# Mutating a minibinder against a DUF1499 domain-containing protein

The target is a DUF1499 domain-containing protein from Streptophyta.

Target sequence: MAGLSVKGLTLKCTPNQYLVAPAGYAASDPHDQPPRFDKPAGEVAAAWKRFVSTQPRTTLVAEREGGLKQHHTQTSFLFRFVDDIYSEFIPLEDNQSTVAIYSASRVGYGDLGANAKRIKSWLAGLKSAL

Starting binder sequence: MKKEEKKEILKEAIEYAKKHGRDELYNNALTLLKMVEENGDEIDLLINLAGFIGFMKKYGVPDEERERILEKIKRLAEDIRKQ

Here is the predicted structure of the unmutated complex.
């Protein structure tokens, strides 16, 4: 992922992925729209980094722009599958922010909705941490 | 779906693996059962169930019993997704 950003992202052809992003941000249509936060992007990014660090078998592998762009991996317990999670925190006016998150499995065809559930679960955890 | 129903599906997968003498299927099904018993992470369970379906297709005998078990595993995954 160039610059760890999902801007201009085209979704792959397999169902083992999920994208939450503002309309028009990626080249492909997202599966869902992100929430808005009544906090600056930097604060939300820091909370995300702290929350995600508590998730099992999850590693921060790279970050850019002071943490406004983050790349994590999560490895499954039994089959050792690796999923990539790209998160991007976008400033809005009036000290608000939003997010673009892409979660995708490196191998396989289907994920039984795991990538979608990860984004939804982690966003719920982020909201609770703010 | 209640935890006991989830466990019964995985016990069926274990019995299938024992019947066909497939140690790999047996060990993986036993591990999935332990994950359910220990209230394992739902995201992780979905990912590993997707892998197990692939494993069943690769190493299982392509018969009606396998398909019945695969359908039950898919229903388990659907239930986890909706939680």
């Amino acid at each position: 992922m160039a610059g760890l950003s999902v801007k201009g992202l085209t979704l792959k052809c397999t169902p083992n992925q999920y994208l939450v992003a503002p309309a028009g941000y990626a080249a492909s249509d997202p599966h869902d729209q992100p929430p808005r936060f009544d906090k600056p992007a930097g604060e939300v990014a820091a909370a995300w980094k702290r929350f995600v660090s508590t998730q099992p078998r999850t590693t921060l592998v790279a970050e850019r722009e002071g943490g406004l762009k983050q790349h994590h991996t999560q490895t499954s317990f039994l089959f050792r599958f690796v999923d990539d999670i790209y998160s991007e925190f976008i400033p809005l006016e009036d000290n608000q922010s939003t997010v673009a998150i892409y979660s995708a499995s490196r191998v396989g065809y289907g994920d039984l909705g795991a990538n979608a559930k990860r984004i939804k679960s982690w966003l719920a955890g982020l909201k609770s941490a703010l | 779906m209640k935890k006991e129903e989830k466990k019964e599906i995985l016990k069926e997968a274990i019995e299938y693996a024992k019947k066909h003498g497939r140690d790999e299927l047996y060990n993986n099904a036993l591990t999935l059962l332990k994950m359910v018993e220990e209230n394992g992470d739902e995201i992780d369970l979905l990912i590993n169930l997707a892998g197990f379906i692939g494993f069943m297709k690769k190493y299982g005998v392509p018969d009606e019993e396998r398909e019945r078990i695969l359908e039950k595993i898919k229903r388990l995954a659907e239930d986890i997704r909706k939680q």

All structures and outcomes here are computed predictions, not laboratory measurements.

## 1. A77Q + Q83I

Problem: How does A77Q + Q83I, near the binder's C-terminus, compare with the starting baseline?

Solution: It ranks lower and is dropped. Binder Ala77 rests against target Leu112, which the longer, polar Gln77 only grazes, suggesting a poorer fit. Ile83 loses a faint touch on target Lys117, and binder Glu42 loses its salt bridge to that lysine.

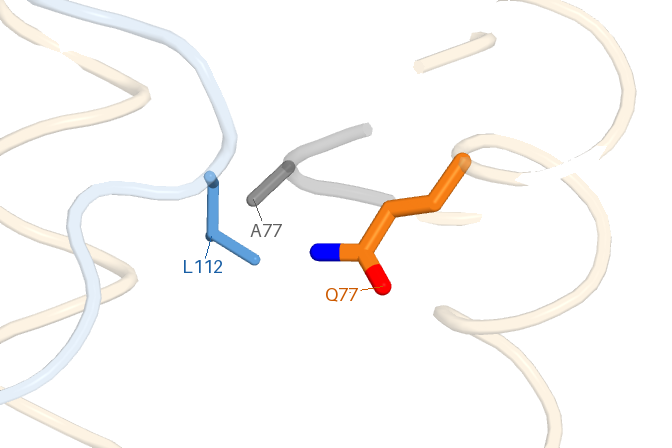
A77Q by target Leu112, with the old binder overlaid on the new pose (old side chain gray, new orange, target residues blue). These views use one predicted model apiece and draw its polar contacts as dashes; the text follows the consensus of the predictions, so the two can differ.

## 2. I43M + I47M

Problem: What do two flexible methionines do in binder helix 3?

Solution: The ranking holds level, so the baseline stays. Met43 keeps isoleucine's contacts with target Lys117 and Arg118. Met47 retains target Ser76 and Phe81 but trades Ala114 for Thr75 and Asp83, apparently an even exchange.

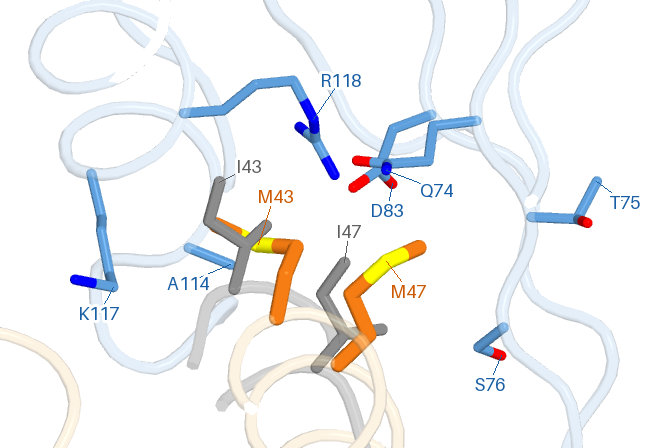
I43M + I47M near target Thr75, Ser76, Asp83, Lys117 and Arg118.

## 3. N28F + D44N

Problem: What follows from an added ring in helix 2 and a neutralized acid in helix 3?

Solution: The modelled interface deteriorates sharply, leaving no reliable pose. In the baseline, binder Asn28 lies against target Leu78 and Phe79, while Asp44 pairs with target Arg57. The ring may crowd that loop, though this mutant cannot separate the two mutations.

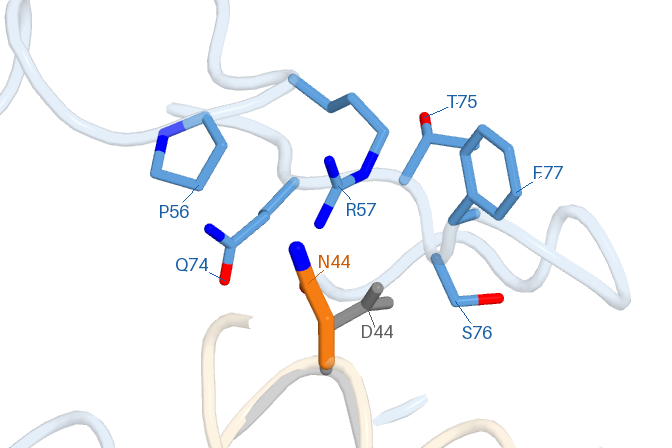
D44N overlaid on the baseline pose, near target Arg57 and Phe77.

## 4. L49M + A77S

Problem: How does the binder fare with methionine in helix 3 and serine in helix 4?

Solution: It is a poorer predicted binder. Met49 meets target Leu112 more fully than leucine does, and Ser77 keeps alanine's contact with it, so the contacts offer no explanation. A hydroxyl may be unwelcome beside that leucine.

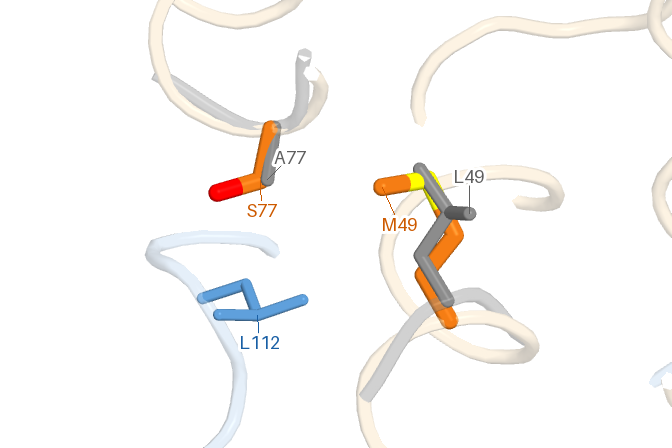
L49M + A77S around target Leu112.

## 5. N28S + L70I

Problem: What comes of a smaller side chain in helix 2 and a leucine isomer in helix 4?

Solution: The modelled interface improves, and this mutant becomes the baseline. Binder Ser28 only brushes target Leu78 and Phe79, where asparagine sits more closely. Position 70 stays away from the target. The loop may gain room, but neither mutation is tested alone.

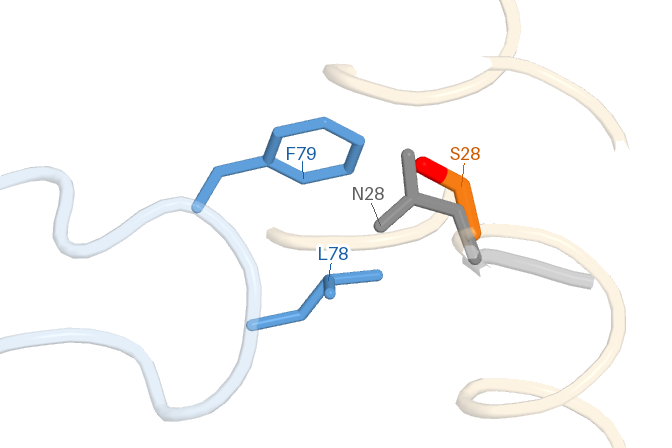
N28S beside target Leu78 and Phe79.

## 6. L49V + F52L

Problem: What happens when two hydrophobic residues in helix 3 shrink?

Solution: Predicted binding is much weaker, and no dependable pose emerges. Baseline Phe52 lies against target Phe79, whereas Leu49 scarcely reaches target Leu112. Losing the ring-to-ring contact is a plausible cause, as is valine's lower helix propensity.

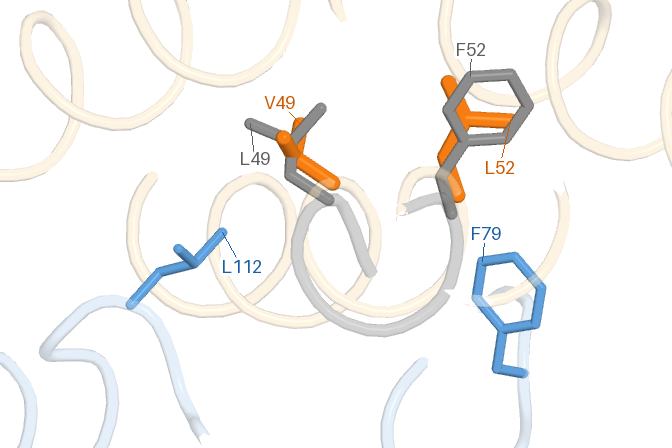
L49V + F52L with target Phe79 and Leu112.

## 7. L32I + A50Q

Problem: How does isoleucine in helix 2 combine with glutamine in helix 3?

Solution: The pair ranks lower. Binder Ile32 still touches target Leu78, while Gln50 keeps target Leu112 but exchanges Asp111 for Gly110. Binder Asn48 loses hydrogen bonds to target Ser76 and the Phe79 backbone, perhaps because the larger glutamine displaces the helix.

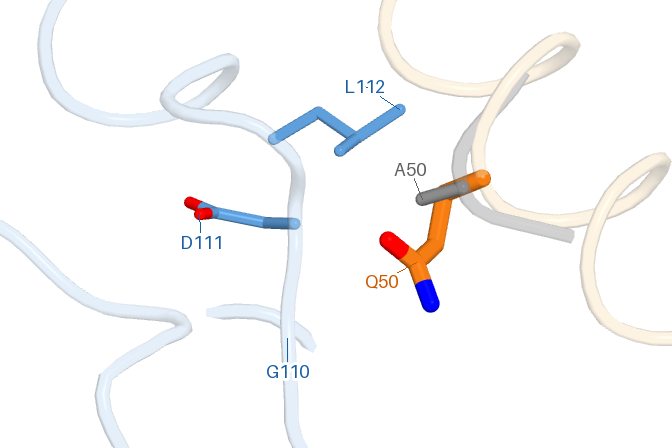
A50Q near target Gly110, Asp111 and Leu112.

## 8. A50P

Problem: What does proline do at binder position 50?

Solution: The mutant ranks far lower and finds no convincing placement. Ala50 sits against target Asp111 and Leu112. Proline lacks the backbone NH needed for helical hydrogen bonding, so it probably distorts the binder's main contact helix.

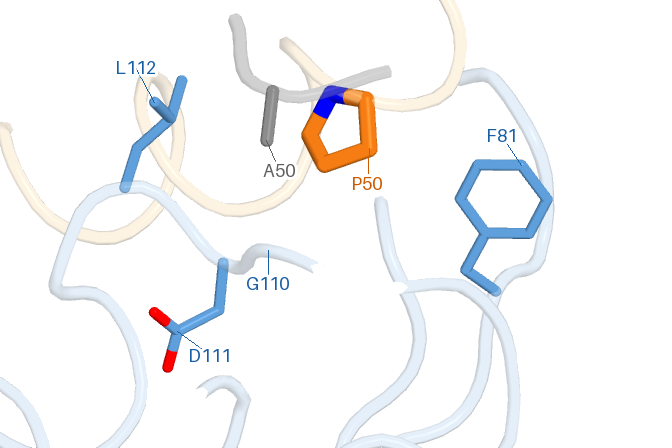
A50P near target Phe81, Asp111 and Leu112.

## 9. D41W + D44F

Problem: What if two acids around the start of helix 3 become aromatic?

Solution: The modelled interface deteriorates severely, and the pose is uncertain. Baseline Asp41 touches target Pro56, and Asp44 bonds to target Arg57 and the Phe77 backbone. The rings cannot reproduce those polar bonds and may be too bulky.

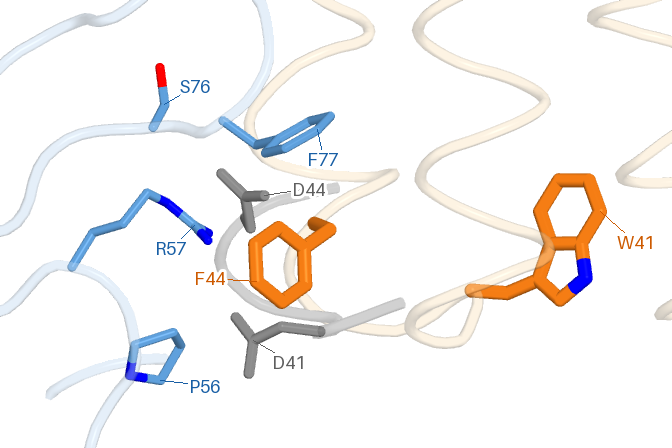
D41W + D44F overlaid on the baseline pose, near target Pro56, Arg57 and Phe77.

## 10. N48D

Problem: What results from turning an amide into a carboxylate in helix 3?

Solution: Predicted binding is much stronger, and N48D joins the baseline. Binder Asp48 keeps asparagine's hydrogen bonds to target Ser76 and the backbone of Leu78 and Phe79, and adds the Phe77 backbone. Both carboxylate oxygens accept hydrogen bonds, which likely suits a loop presenting consecutive NH groups.

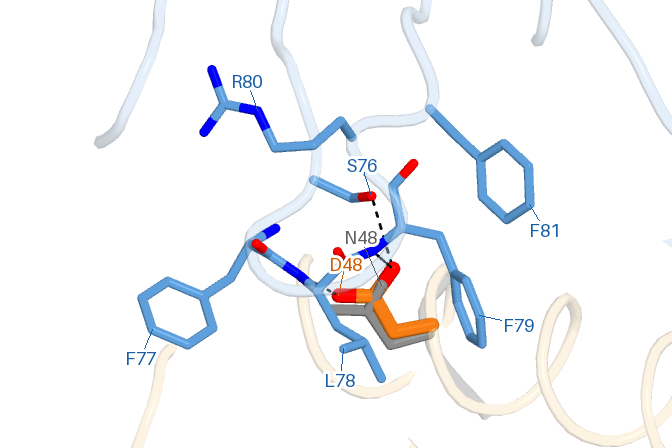
N48D beside target Ser76, Phe77, Leu78 and Phe79.

## 11. D44N

Problem: What does D44N do by itself on the current baseline?

Solution: The ranking is essentially unchanged, and Asp44 stays. Binder Asn44 hydrogen-bonds to target Arg57 and the Phe77 backbone, while binder Asp41 takes over the salt bridge. This casts suspicion on N28F in mutant 3, although the baseline has since changed.

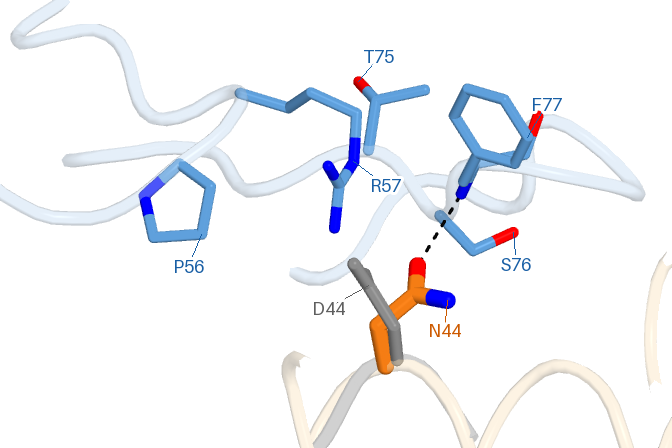
D44N with target Arg57, Ser76 and Phe77.

## 12. F52A + I53T

Problem: How does the binder respond to trimming two neighbors in helix 3?

Solution: It is a far poorer predicted binder. Ala52 hardly reaches target Phe79, and Thr53 loses isoleucine's contact with target Leu112. Binder Asp44 also releases the target Phe77 backbone. Reduced cover over both hydrophobic target residues probably contributes.

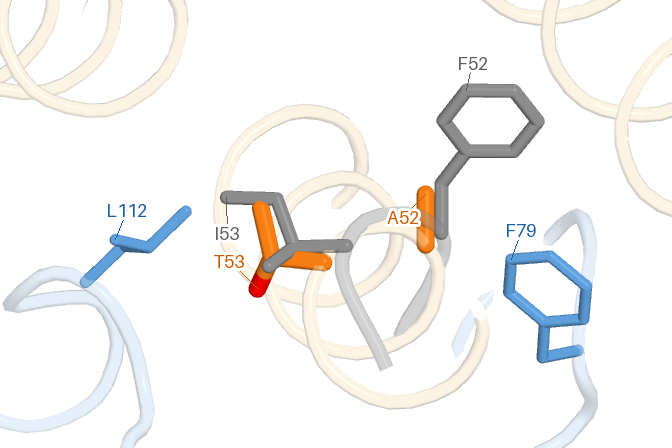
F52A + I53T opposite target Phe79 and Leu112.

## 13. I14A + I47V

Problem: What follows from shortening isoleucines in helices 1 and 3?

Solution: This mutant ranks higher and becomes the baseline. Binder Val47 keeps target Ser76 and Phe81 but gives up Ala114, and binder Phe55 now reaches Phe81. The helix may seat better, though Ala14, away from the target, could act through the fold.

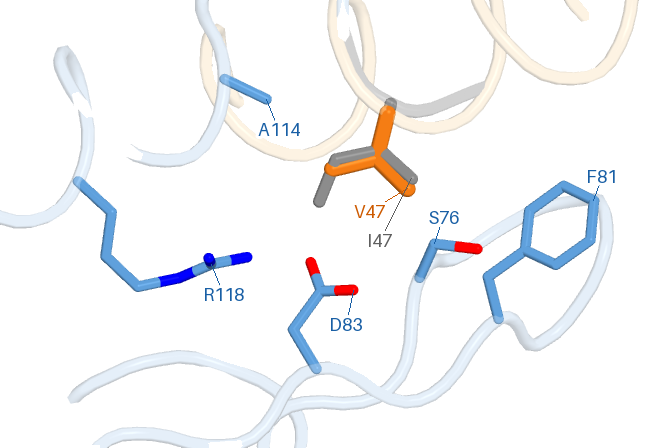
I47V near target Ser76, Phe81 and Ala114.

## 14. D44S + L49F

Problem: How do serine and phenylalanine fare at these helix 3 positions?

Solution: Predicted binding is about the same, and neither is kept. Binder Ser44 preserves the hydrogen bond to the target Phe77 backbone, while Asp41 again picks up target Arg57, possibly compensating. Phe49, like leucine, merely skims target Leu112.

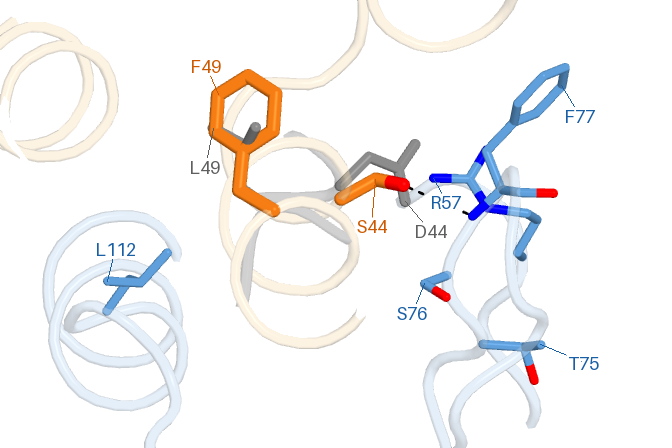
D44S + L49F near target Arg57, Phe77 and Leu112.

## 15. F55Q + K74R

Problem: What about glutamine in helix 3 together with arginine in helix 4?

Solution: The mutant roughly ties with the baseline, which stands. Binder Gln55 retains target Phe79 but loses Phe81, suggesting that this ring is dispensable. Arg74 stays as marginal to target Leu112 as lysine is.

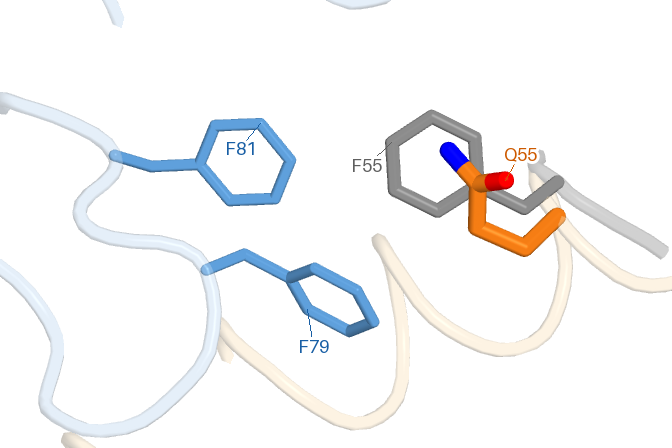
F55Q beside target Phe79 and Phe81.

## 16. E42I

Problem: What happens when an acid early in helix 3 turns hydrophobic?

Solution: The modelled interface holds steady, and Glu42 stays. Binder Ile42 loses the salt bridge to target Lys117 but still lies against it. That charge pair seems to add little, perhaps because water competes for it.

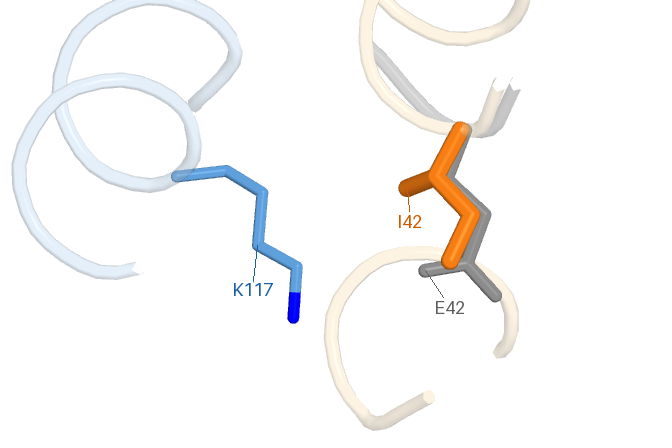
E42I next to target Lys117.

## 17. D48P + I53Y

Problem: How does helix 3 respond to proline and tyrosine together?

Solution: Predicted binding is far weaker, with no trustworthy pose. Proline cannot reproduce binder Asp48's hydrogen bonds to the target loop and may bend the helix. Tyrosine could also crowd target Leu112, where Ile53 sits.

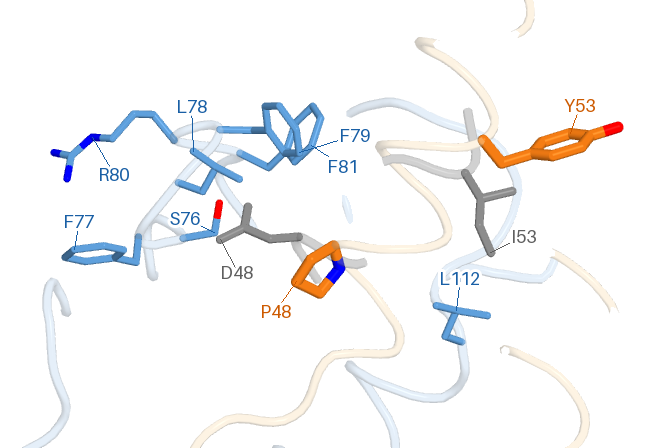
D48P + I53Y overlaid on the baseline pose, near target Ser76 to Phe79 and Leu112.

## 18. R81L

Problem: What does leucine do in place of arginine in helix 4?

Solution: It ranks alongside the baseline and is not adopted. Binder Leu81 loses contact with target Leu112, including a backbone hydrogen bond, but keeps Gly113 and gains Lys117. The new packing may offset the loss.

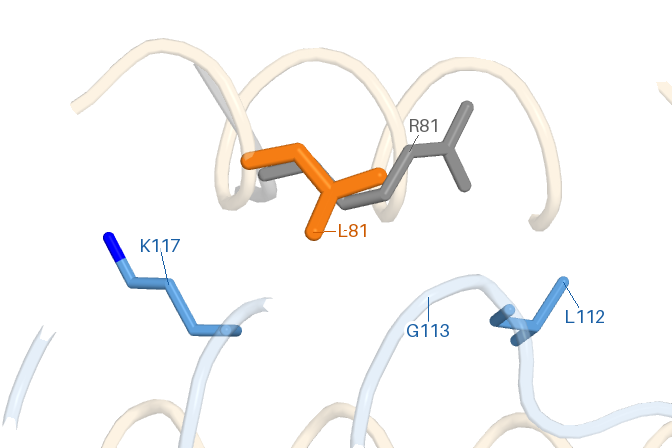
R81L near target Leu112, Gly113 and Lys117.

## 19. L46Q + R81E

Problem: What results from an amide in helix 3 and a charge reversal in helix 4?

Solution: The mutant ranks much lower, and its placement is unresolved. Baseline Leu46 covers target Ala114 and Lys117, a surface probably less suited to glutamine. Glu81 cannot donate arginine's hydrogen bond to target Leu112, but leucine manages without it, so Gln46 or the added negative charge is likelier responsible.

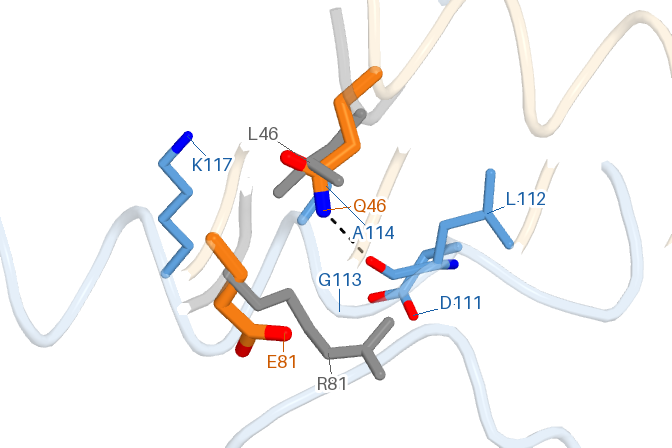
L46Q + R81E near target Asp111, Leu112, Ala114 and Lys117.

## What the predictions favor

The best design is mutant 13, carrying I14A + N28S + I47V + N48D + L70I. It ranks far higher than the start, with a confidently modelled interface.

Final binder sequence: MKKEEKKEILKEAAEYAKKHGRDELYNSALTLLKMVEENGDEIDLLVDLAGFIGFMKKYGVPDEERERIIEKIKRLAEDIRKQ

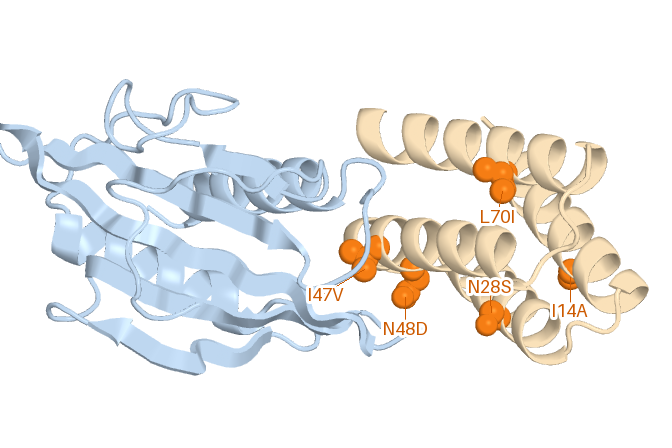
The final complex, with the target pale blue, the binder pale orange and side chains that differ from the start as orange spheres.

Above all, the predictions favor aspartate at binder position 48, hydrogen-bonded to target Ser76 and the backbone from Phe77 to Phe79. Hydrophobic contacts surround it: binder Leu32 meets target Leu78, Phe52 meets Phe79, Val47 meets Phe81, Leu46 meets Ala114, and Ala50, Ile53 and Ala77 gather around Leu112. Small side chains appear preferable at binder positions 28, 50 and 77, though most of these preferences rest on paired mutations.

Charge is optional at binder positions 42, 44 and 81, but every tolerated residue at 44 is small, polar and bonded to the target Phe77 backbone. The models argue against proline in helix 3, rings at 41 and 44 together, trimming 52 and 53 together, and combining a polar residue at 46 with an acid at 81.